User: The target is a DUF952 domain-containing protein.

Target sequence: MAALYHLVQQSLWEATKAAGAPYKPPTYDADGFTHLTQDPALLLGVANHFYAAIAGPFLVLEIDPARLPDKVVFEPAAPVGTTPAVHADAVLFPHLYGPIPAAAVVRELAVERGGDGAFLSIQGLPQARLLAG

Starting minibinder: GLSEEERERRREEIIRKHYSWIAKNPEEVKKMFEKQGMKYNIDSVMALLAFIQKVAESEGSVEEAIEEMREFFKYLSKILKEIEKKL

Predicted starting complex, target first:
């Protein structure tokens, strides 16, 4: 199974490792799962949309799903109302129903940020970069 | 026609322009999702970003990208309905 990815504030990841605990992202309790990403080309768009105002370094965790003790389920984004989200969301997204243990992480990849907080590239994932223009 | 290098440059430009706008306009994007009755979360924004990649593959034709996805799911829907009749 191909690697899965998760964007994380470095301070939160390091703190959970120091505590000897698996990592729960801040949204875990509200979502009921950890969101993972199959296509790393999408990570910077998400990061710039949601996290550009959060100061400090971020990492991308490269995860071997075979090392995860909890279930990963590929699910569509859930629709609300009358929108045909299942059809429009033909892409399935991996949801981990549990935290991320350090033992499942095969690389911790540095994220390059600009002076304005923009997320520019992920070291070791050349397909995940902000295109110049 | 256009060289493969020029086609790749055009695809990258489409992705860059849309991703840049989405990054700079989070409240407008949220409002667009809510207006359509869609959840606004990481999954739905990720789906929009993935769709933009599909549009870029169709050289900027939103209508062509939509039709391509619609035809694929029409085919799968027919197969699933036939399977369901046999269950």
């Amino acid at each position: 199974m191909a690697a899965l990815y998760h964007l994380v504030q470095q301070s939160l990841w390091e703190a959970t490792k120091a505590a000897g605990a698996p990592y729960k992202p801040p949204t875990y309790d509200a979502d009921g799962f950890t969101h993972l990403t199959q296509d790393p080309a999408l990570l910077l768009g998400v990061a710039n949309h949601f996290y550009a105002a959060i100061a400090g370094p971020f990492l991308v965790l490269e995860i071997d799903p075979a090392r995860l003790p909890d279930k990963v389920v590929f699910e569509p984004a859930a629709p609300v109302g009358t929108t045909p989200a299942v059809h429009a969301d033909a892409v399935l997204f991996p949801h981990l129903y549990g935290p991320i243990p350090a033992a499942a992480v095969v690389r911790e990849l540095a994220v390059e940020r600009g002076g304005d907080g923009a997320f520019l590239s992920i070291q070791g994932l050349p397909q995940a970069r902000l295109l110049a223009g | 026609g256009l060289s493969e290098e020029e086609r790749e440059r055009r695809r990258e430009e489409i992705i860059r322009k849309h991703y840049s706008w989405i990054a700079k306009n989070p409240e407008e994007v949220k409002k667009m999702f809510e207006k359509q009755g869609m959840k606004y979360n990481i999954d739905s924004v990720m789906a929009l970003l993935a769709f933009i990649q599909k549009v870029a593959e169709s050289e900027g034709s939103v209508e062509e990208a939509i039709e391509e996805m619609r035809e694929f799911f029409k085919y799968l829907s027919k197969i699933l309905k036939e399977i369901e009749k046999k269950l």

Advisor: Every structure and binding effect discussed here is computed, not measured.

User: What does L49V do in the first trial?

Advisor: L49V is predicted to bind worse. Leu49, in the binder's third helix, rests against target Gly45 and Val46, whereas the valine variant has no reliable pose. Valine is shorter and may not reach this patch.

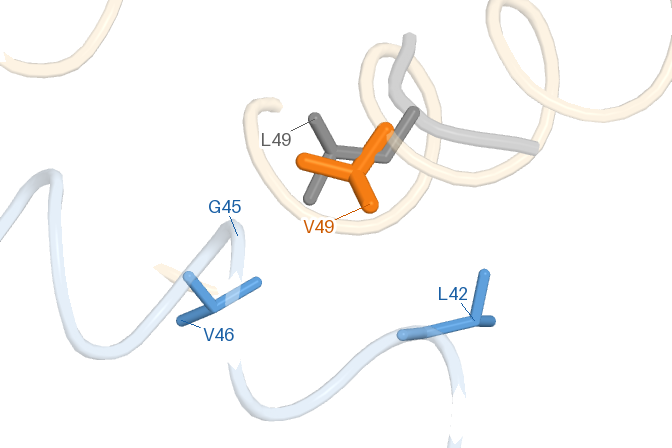
L49V near target Leu42, Gly45 and Val46, with the old side chain gray, the new one orange and target residues blue. Each close-up shows one of several predicted models, with close polar atoms joined by dashes; some don't hold up in repeat predictions, and the text doesn't count them.

User: And Y19Q, in the first helix?

Advisor: Y19Q is a predicted loss. Binder Tyr19 grazes target Ala41, Leu42 and Gly45, and glutamine is similarly peripheral, trading Leu42 for Leu130. Such faint contacts do not clearly explain the result.

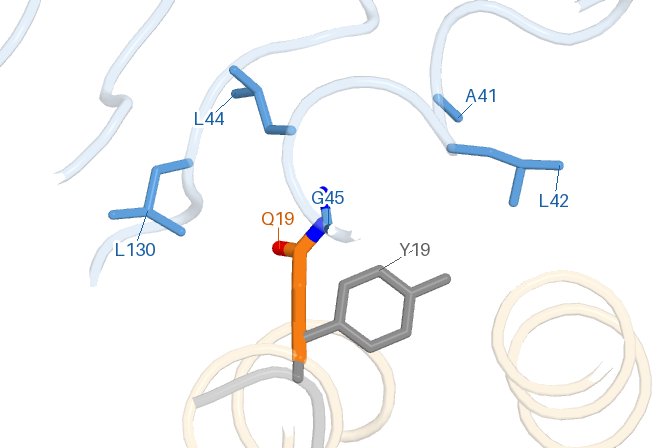
Y19Q beside target Ala41, Leu42, Gly45 and Leu130.

User: What happens with Y40F?

Advisor: Computed binding goes down sharply. Tyr40, in a binder loop, hydrogen-bonds to target His49 and lies against both His49 and Phe50. Phenylalanine keeps the ring but lacks the hydroxyl, and the variant cannot be placed with confidence. This suggests that the hydrogen bond helps anchor the binder.

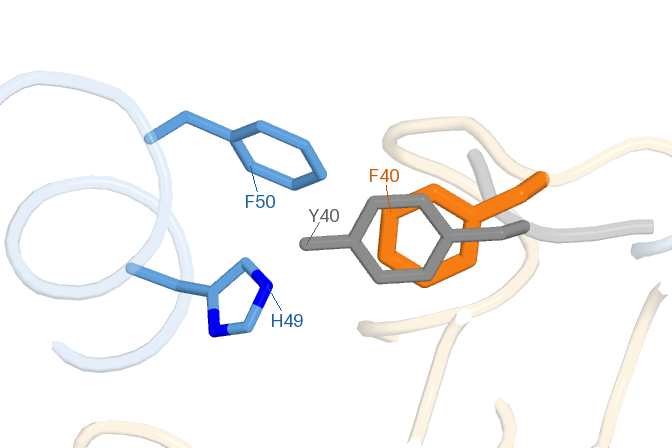
Y40F with target His49 and Phe50.

User: How does D43Y fare?

Advisor: D43Y is predicted to destabilize the complex greatly. Asp43, in the binder's third helix, hydrogen-bonds to target His35 and His95 and also contacts Ala77 and Phe93. No dependable pose emerges with tyrosine, whose bulky ring probably cannot replace a compact carboxylate between the histidines.

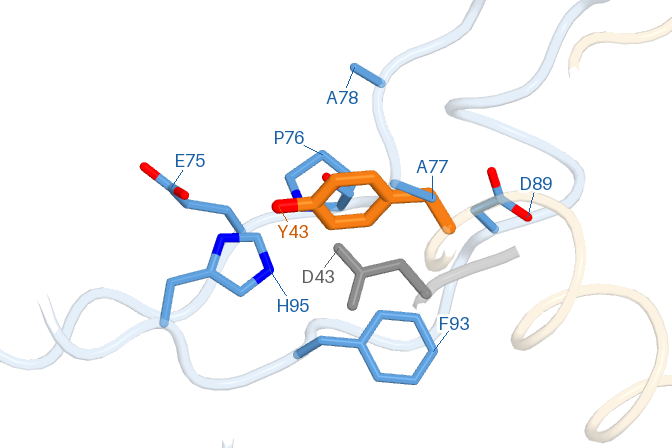
D43Y, laid onto the earlier design's pose, near target Ala77, Phe93 and His95.

User: What about F73R?

Advisor: F73R is predicted to bind better and becomes the best design so far. Phe73, in a binder loop, only brushes target His87. Arginine brushes target Val91 instead, and the binder's Phe72 now settles against that valine. The benefit may come from replacing a hydrophobic ring with a polar group at the edge of the interface.

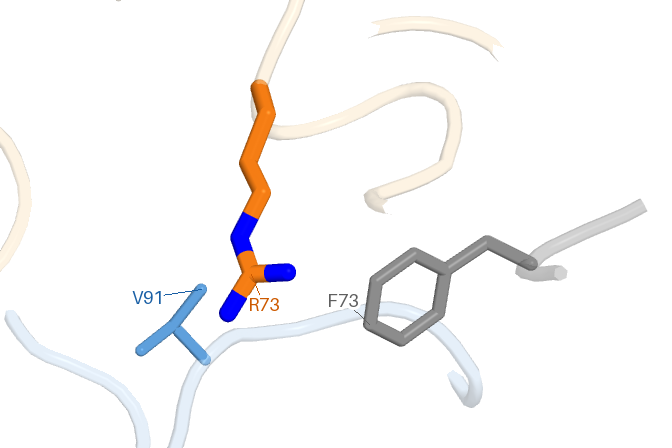
F73R near target Val91, with the old binder laid onto the new pose.

User: With Arg73 carried forward, what does M38F do?

Advisor: Predicted binding is about unchanged, so the binder keeps Met38. This loop residue contacts target Val80, while phenylalanine meets target Thr83, and binder Phe72 loses its contact with target Val91. The contacts shift without an evident net benefit.

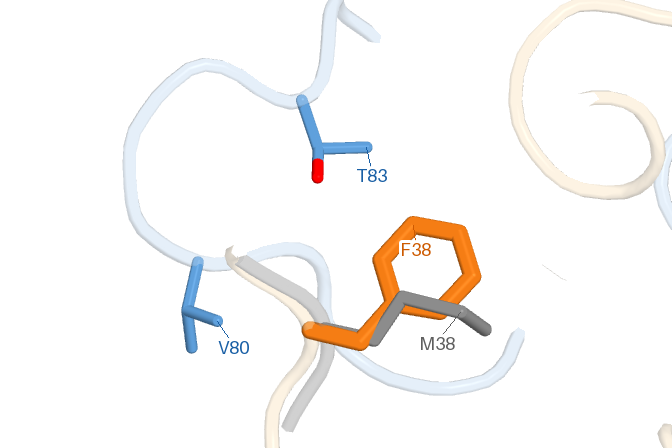
M38F with target Val80 and Thr83.

User: How does I22H turn out?

Advisor: I22H is a large predicted loss. Ile22, in the binder's first helix, leans on target His49 and hydrogen-bonds to it through the backbone. Histidine keeps both interactions and adds another hydrogen bond to His49. Binder Tyr19, Pro26 and Glu71 also gain contacts with target Gly45, His49 and Ala90, respectively. These additions do not explain the loss, though partly burying a polar ring may cost more than the new bond returns.

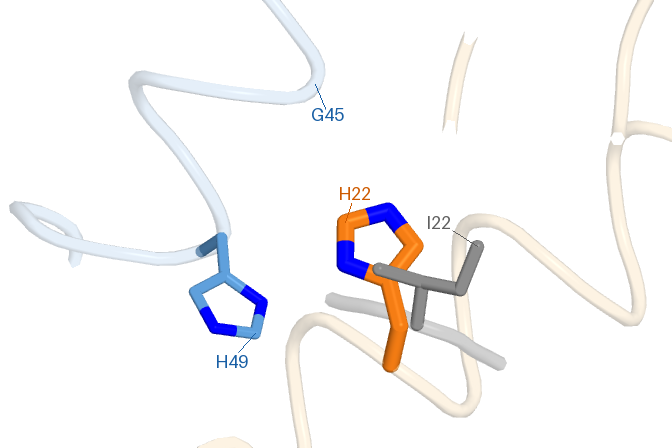
I22H beside target Gly45 and His49.

User: What comes of R73V?

Advisor: R73V is computed to be unfavorable. Binder Arg73 lightly touches target Val91, while valine finds no lasting partner. Binder Phe72 also leaves Val91, although Asp43 fits more closely against target His35. A hydrophobic side chain again seems less suited to this loop position.

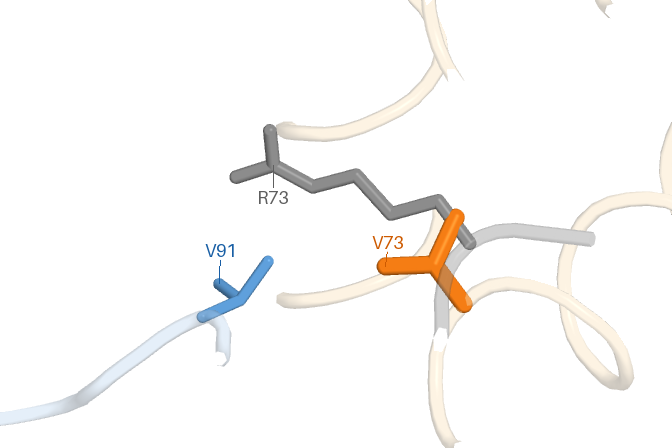
R73V near target Val91.

User: And A50W, in the third helix?

Advisor: A50W is computed to be roughly neutral and is not kept. Binder Ala50 sits against target Leu42. Tryptophan preserves that contact and reaches target Val91, but binder Phe72 loses its own contact there, so the changes may cancel.

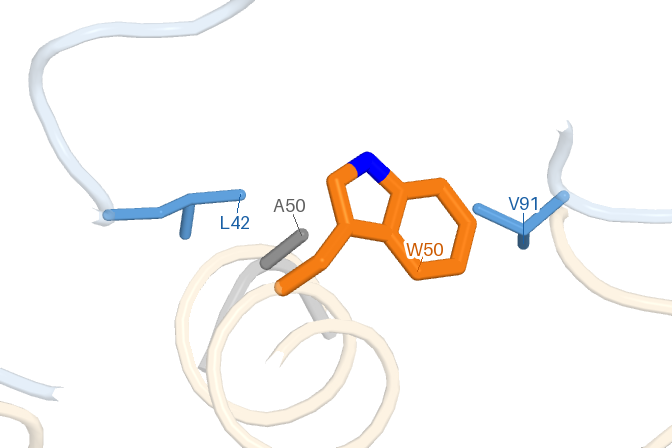
A50W with target Leu42 and Val91.

User: What is the effect of F72K?

Advisor: Computed binding goes up, and F72K joins F73R in the best design so far. Phe72, in the binder's fourth helix, rests on target Val91, whereas lysine just skims target Asp89. Binder Arg70 loses its contact with that aspartate. Lysine's positive charge may suit the nearby carboxylate, but so light a contact leaves this uncertain.

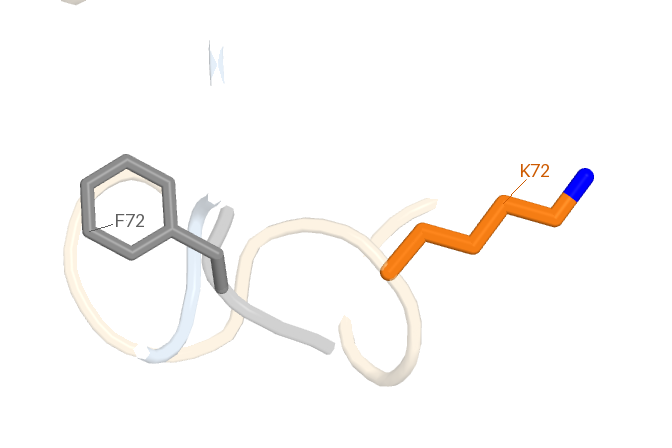
F72K, with the old binder laid onto the new pose and no target residue close enough to draw.

User: On that design, what does R73I do?

Advisor: R73I is predicted to bind far worse. Binder Arg73 now lies against target Asp89, and isoleucine contacts target His87 instead. As with phenylalanine and valine, the likely drawback is a nonpolar group in a position that prefers a polar one.

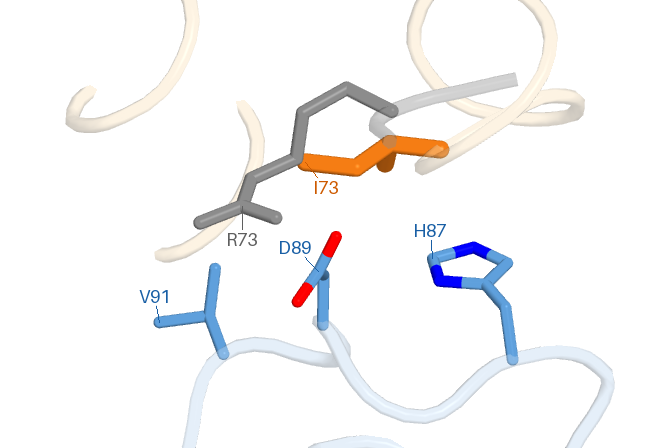
R73I among target His87, Asp89 and Val91.

User: How about K72H?

Advisor: K72H is predicted to destabilize the complex. Histidine makes fuller contact with target Asp89 than binder Lys72 does, but it is mostly uncharged at neutral pH. Charge may matter more here than closeness.

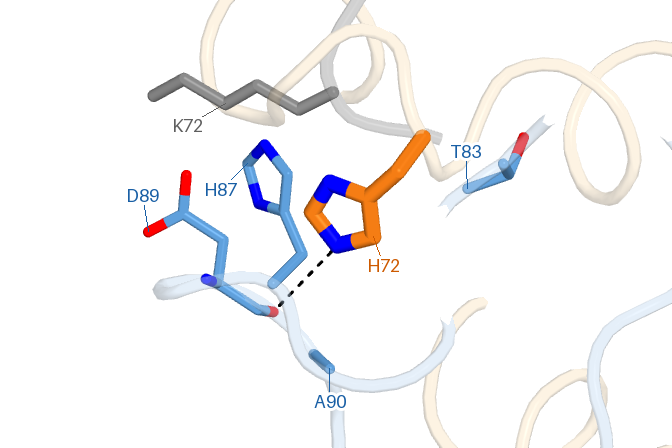
K72H near target Thr83, His87, Asp89 and Ala90, with the old binder laid onto the new pose.

User: What does reversing a charge with R73D do?

Advisor: Computed binding stays about level, and the binder retains Arg73. Aspartate gives up arginine's contact with target Asp89 without finding a steady replacement, and binder Asp43 loses contact with target Phe93. Since either charge is tolerated, position 73 appears to need polarity more than a specific pairing with Asp89.

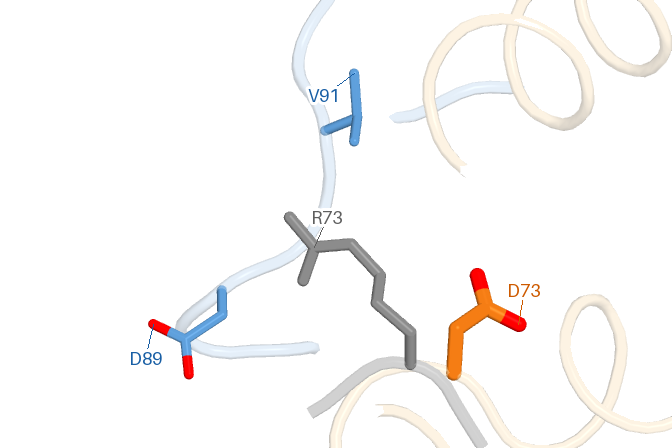
R73D with target Asp89 and Val91.

User: What happens with A23L?

Advisor: This mutation is a predicted loss. Ala23, in the binder's first helix, sits against target Asn48, and so does leucine. The larger side chain gains no new partner and may be harder to accommodate beside this polar residue.

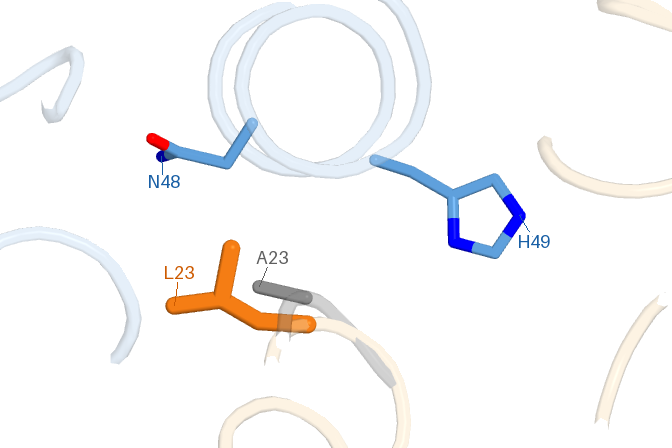
A23L beside target Asn48 and His49.

User: And L49M?

Advisor: L49M is computed to be unfavorable. Methionine meets target Gly45 and Val46 just as binder Leu49 does, so the contacts alone give no reason. Taken with the valine trial, it suggests that leucine's particular shape matters as well as its hydrophobicity.

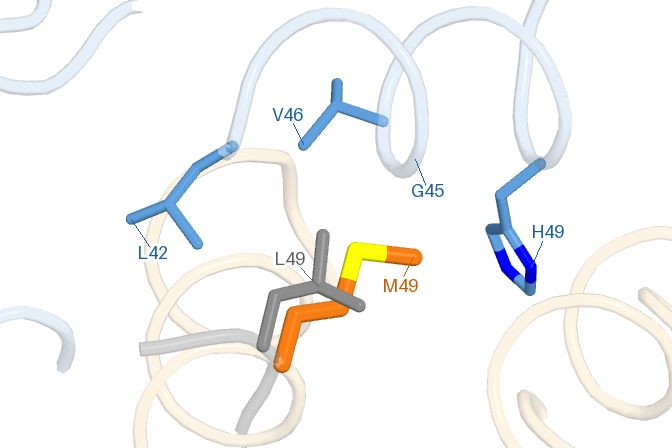
L49M with target Leu42, Gly45, Val46 and His49.

User: How does Q53R fare?

Advisor: Q53R is predicted to stabilize the complex and is added to the best design so far. Gln53, in the binder's third helix, only grazes target Asp39, Ala41 and Leu42, while arginine lies firmly against Ala41. Its longer side chain may cover that surface better. Attraction to Asp39 is possible, but no salt bridge is predicted.

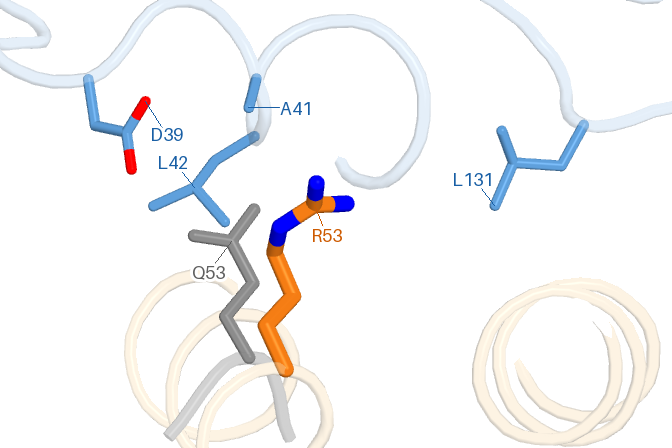
Q53R near target Asp39, Ala41, Leu42 and Leu131.

User: What does K72L do?

Advisor: Computed binding goes down steeply. Binder Lys72 skims target Asp89, whereas leucine faintly touches target Ala77. Elsewhere, binder Arg16 gains a contact with target Gly133, and binder Met38 loses one with target Val86. Phenylalanine, histidine and leucine all trail lysine, which is consistent with a preference for positive charge here.

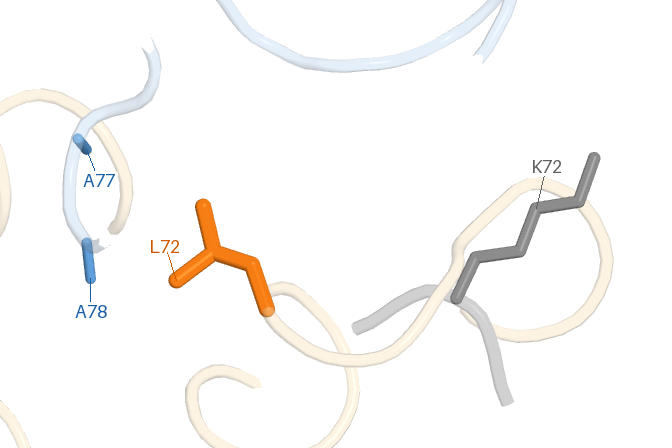
K72L near target Ala77 and Ala78, with the old binder laid onto the new pose.

User: Which design is best overall?

Advisor: The design carrying F72K, F73R and Q53R, which is predicted to bind far better than the starting one.

Final sequence: GLSEEERERRREEIIRKHYSWIAKNPEEVKKMFEKQGMKYNIDSVMALLAFIRKVAESEGSVEEAIEEMREKRKYLSKILKEIEKKL

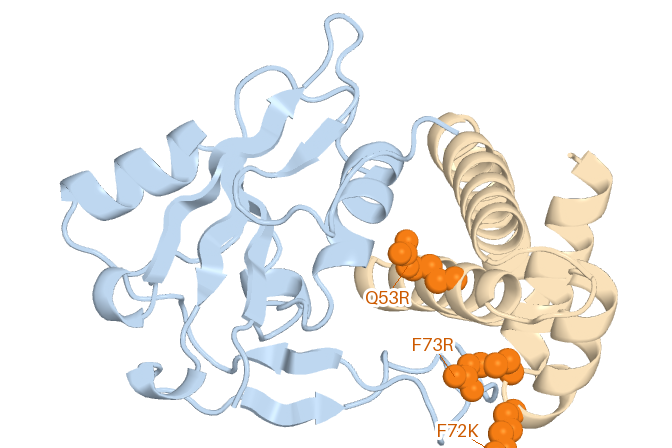
The whole final complex, with the target pale blue, the binder pale orange and side chains that differ from the start as orange spheres.

User: What does this target want from a binder?

Advisor: The predictions favor preserving the contacts with the target's histidines. That means tyrosine with its hydroxyl at binder position 40 and isoleucine at 22, both engaging target His49, and a compact aspartate at 43 for target His35 and His95.

Around these, the predictions favor leucine at binder position 49 against target Gly45 and Val46, a small residue at 23 beside target Asn48, and arginine at 53 against target Ala41. Binder Ile42, Val45, Met46 and Ala47 cover a largely hydrophobic surface that includes target Leu42, Val46, Phe50 and Phe93, although no trial tests them. At the edge, lysine is favored at binder position 72, and either charge serves at 73.

The predictions argue against hydrophobic residues at those two edge positions, bulk at 23 or 43, and histidine at 22. Larger aromatics at 38 or 50 bring no computed gain, and added contacts alone do not guarantee better predicted binding.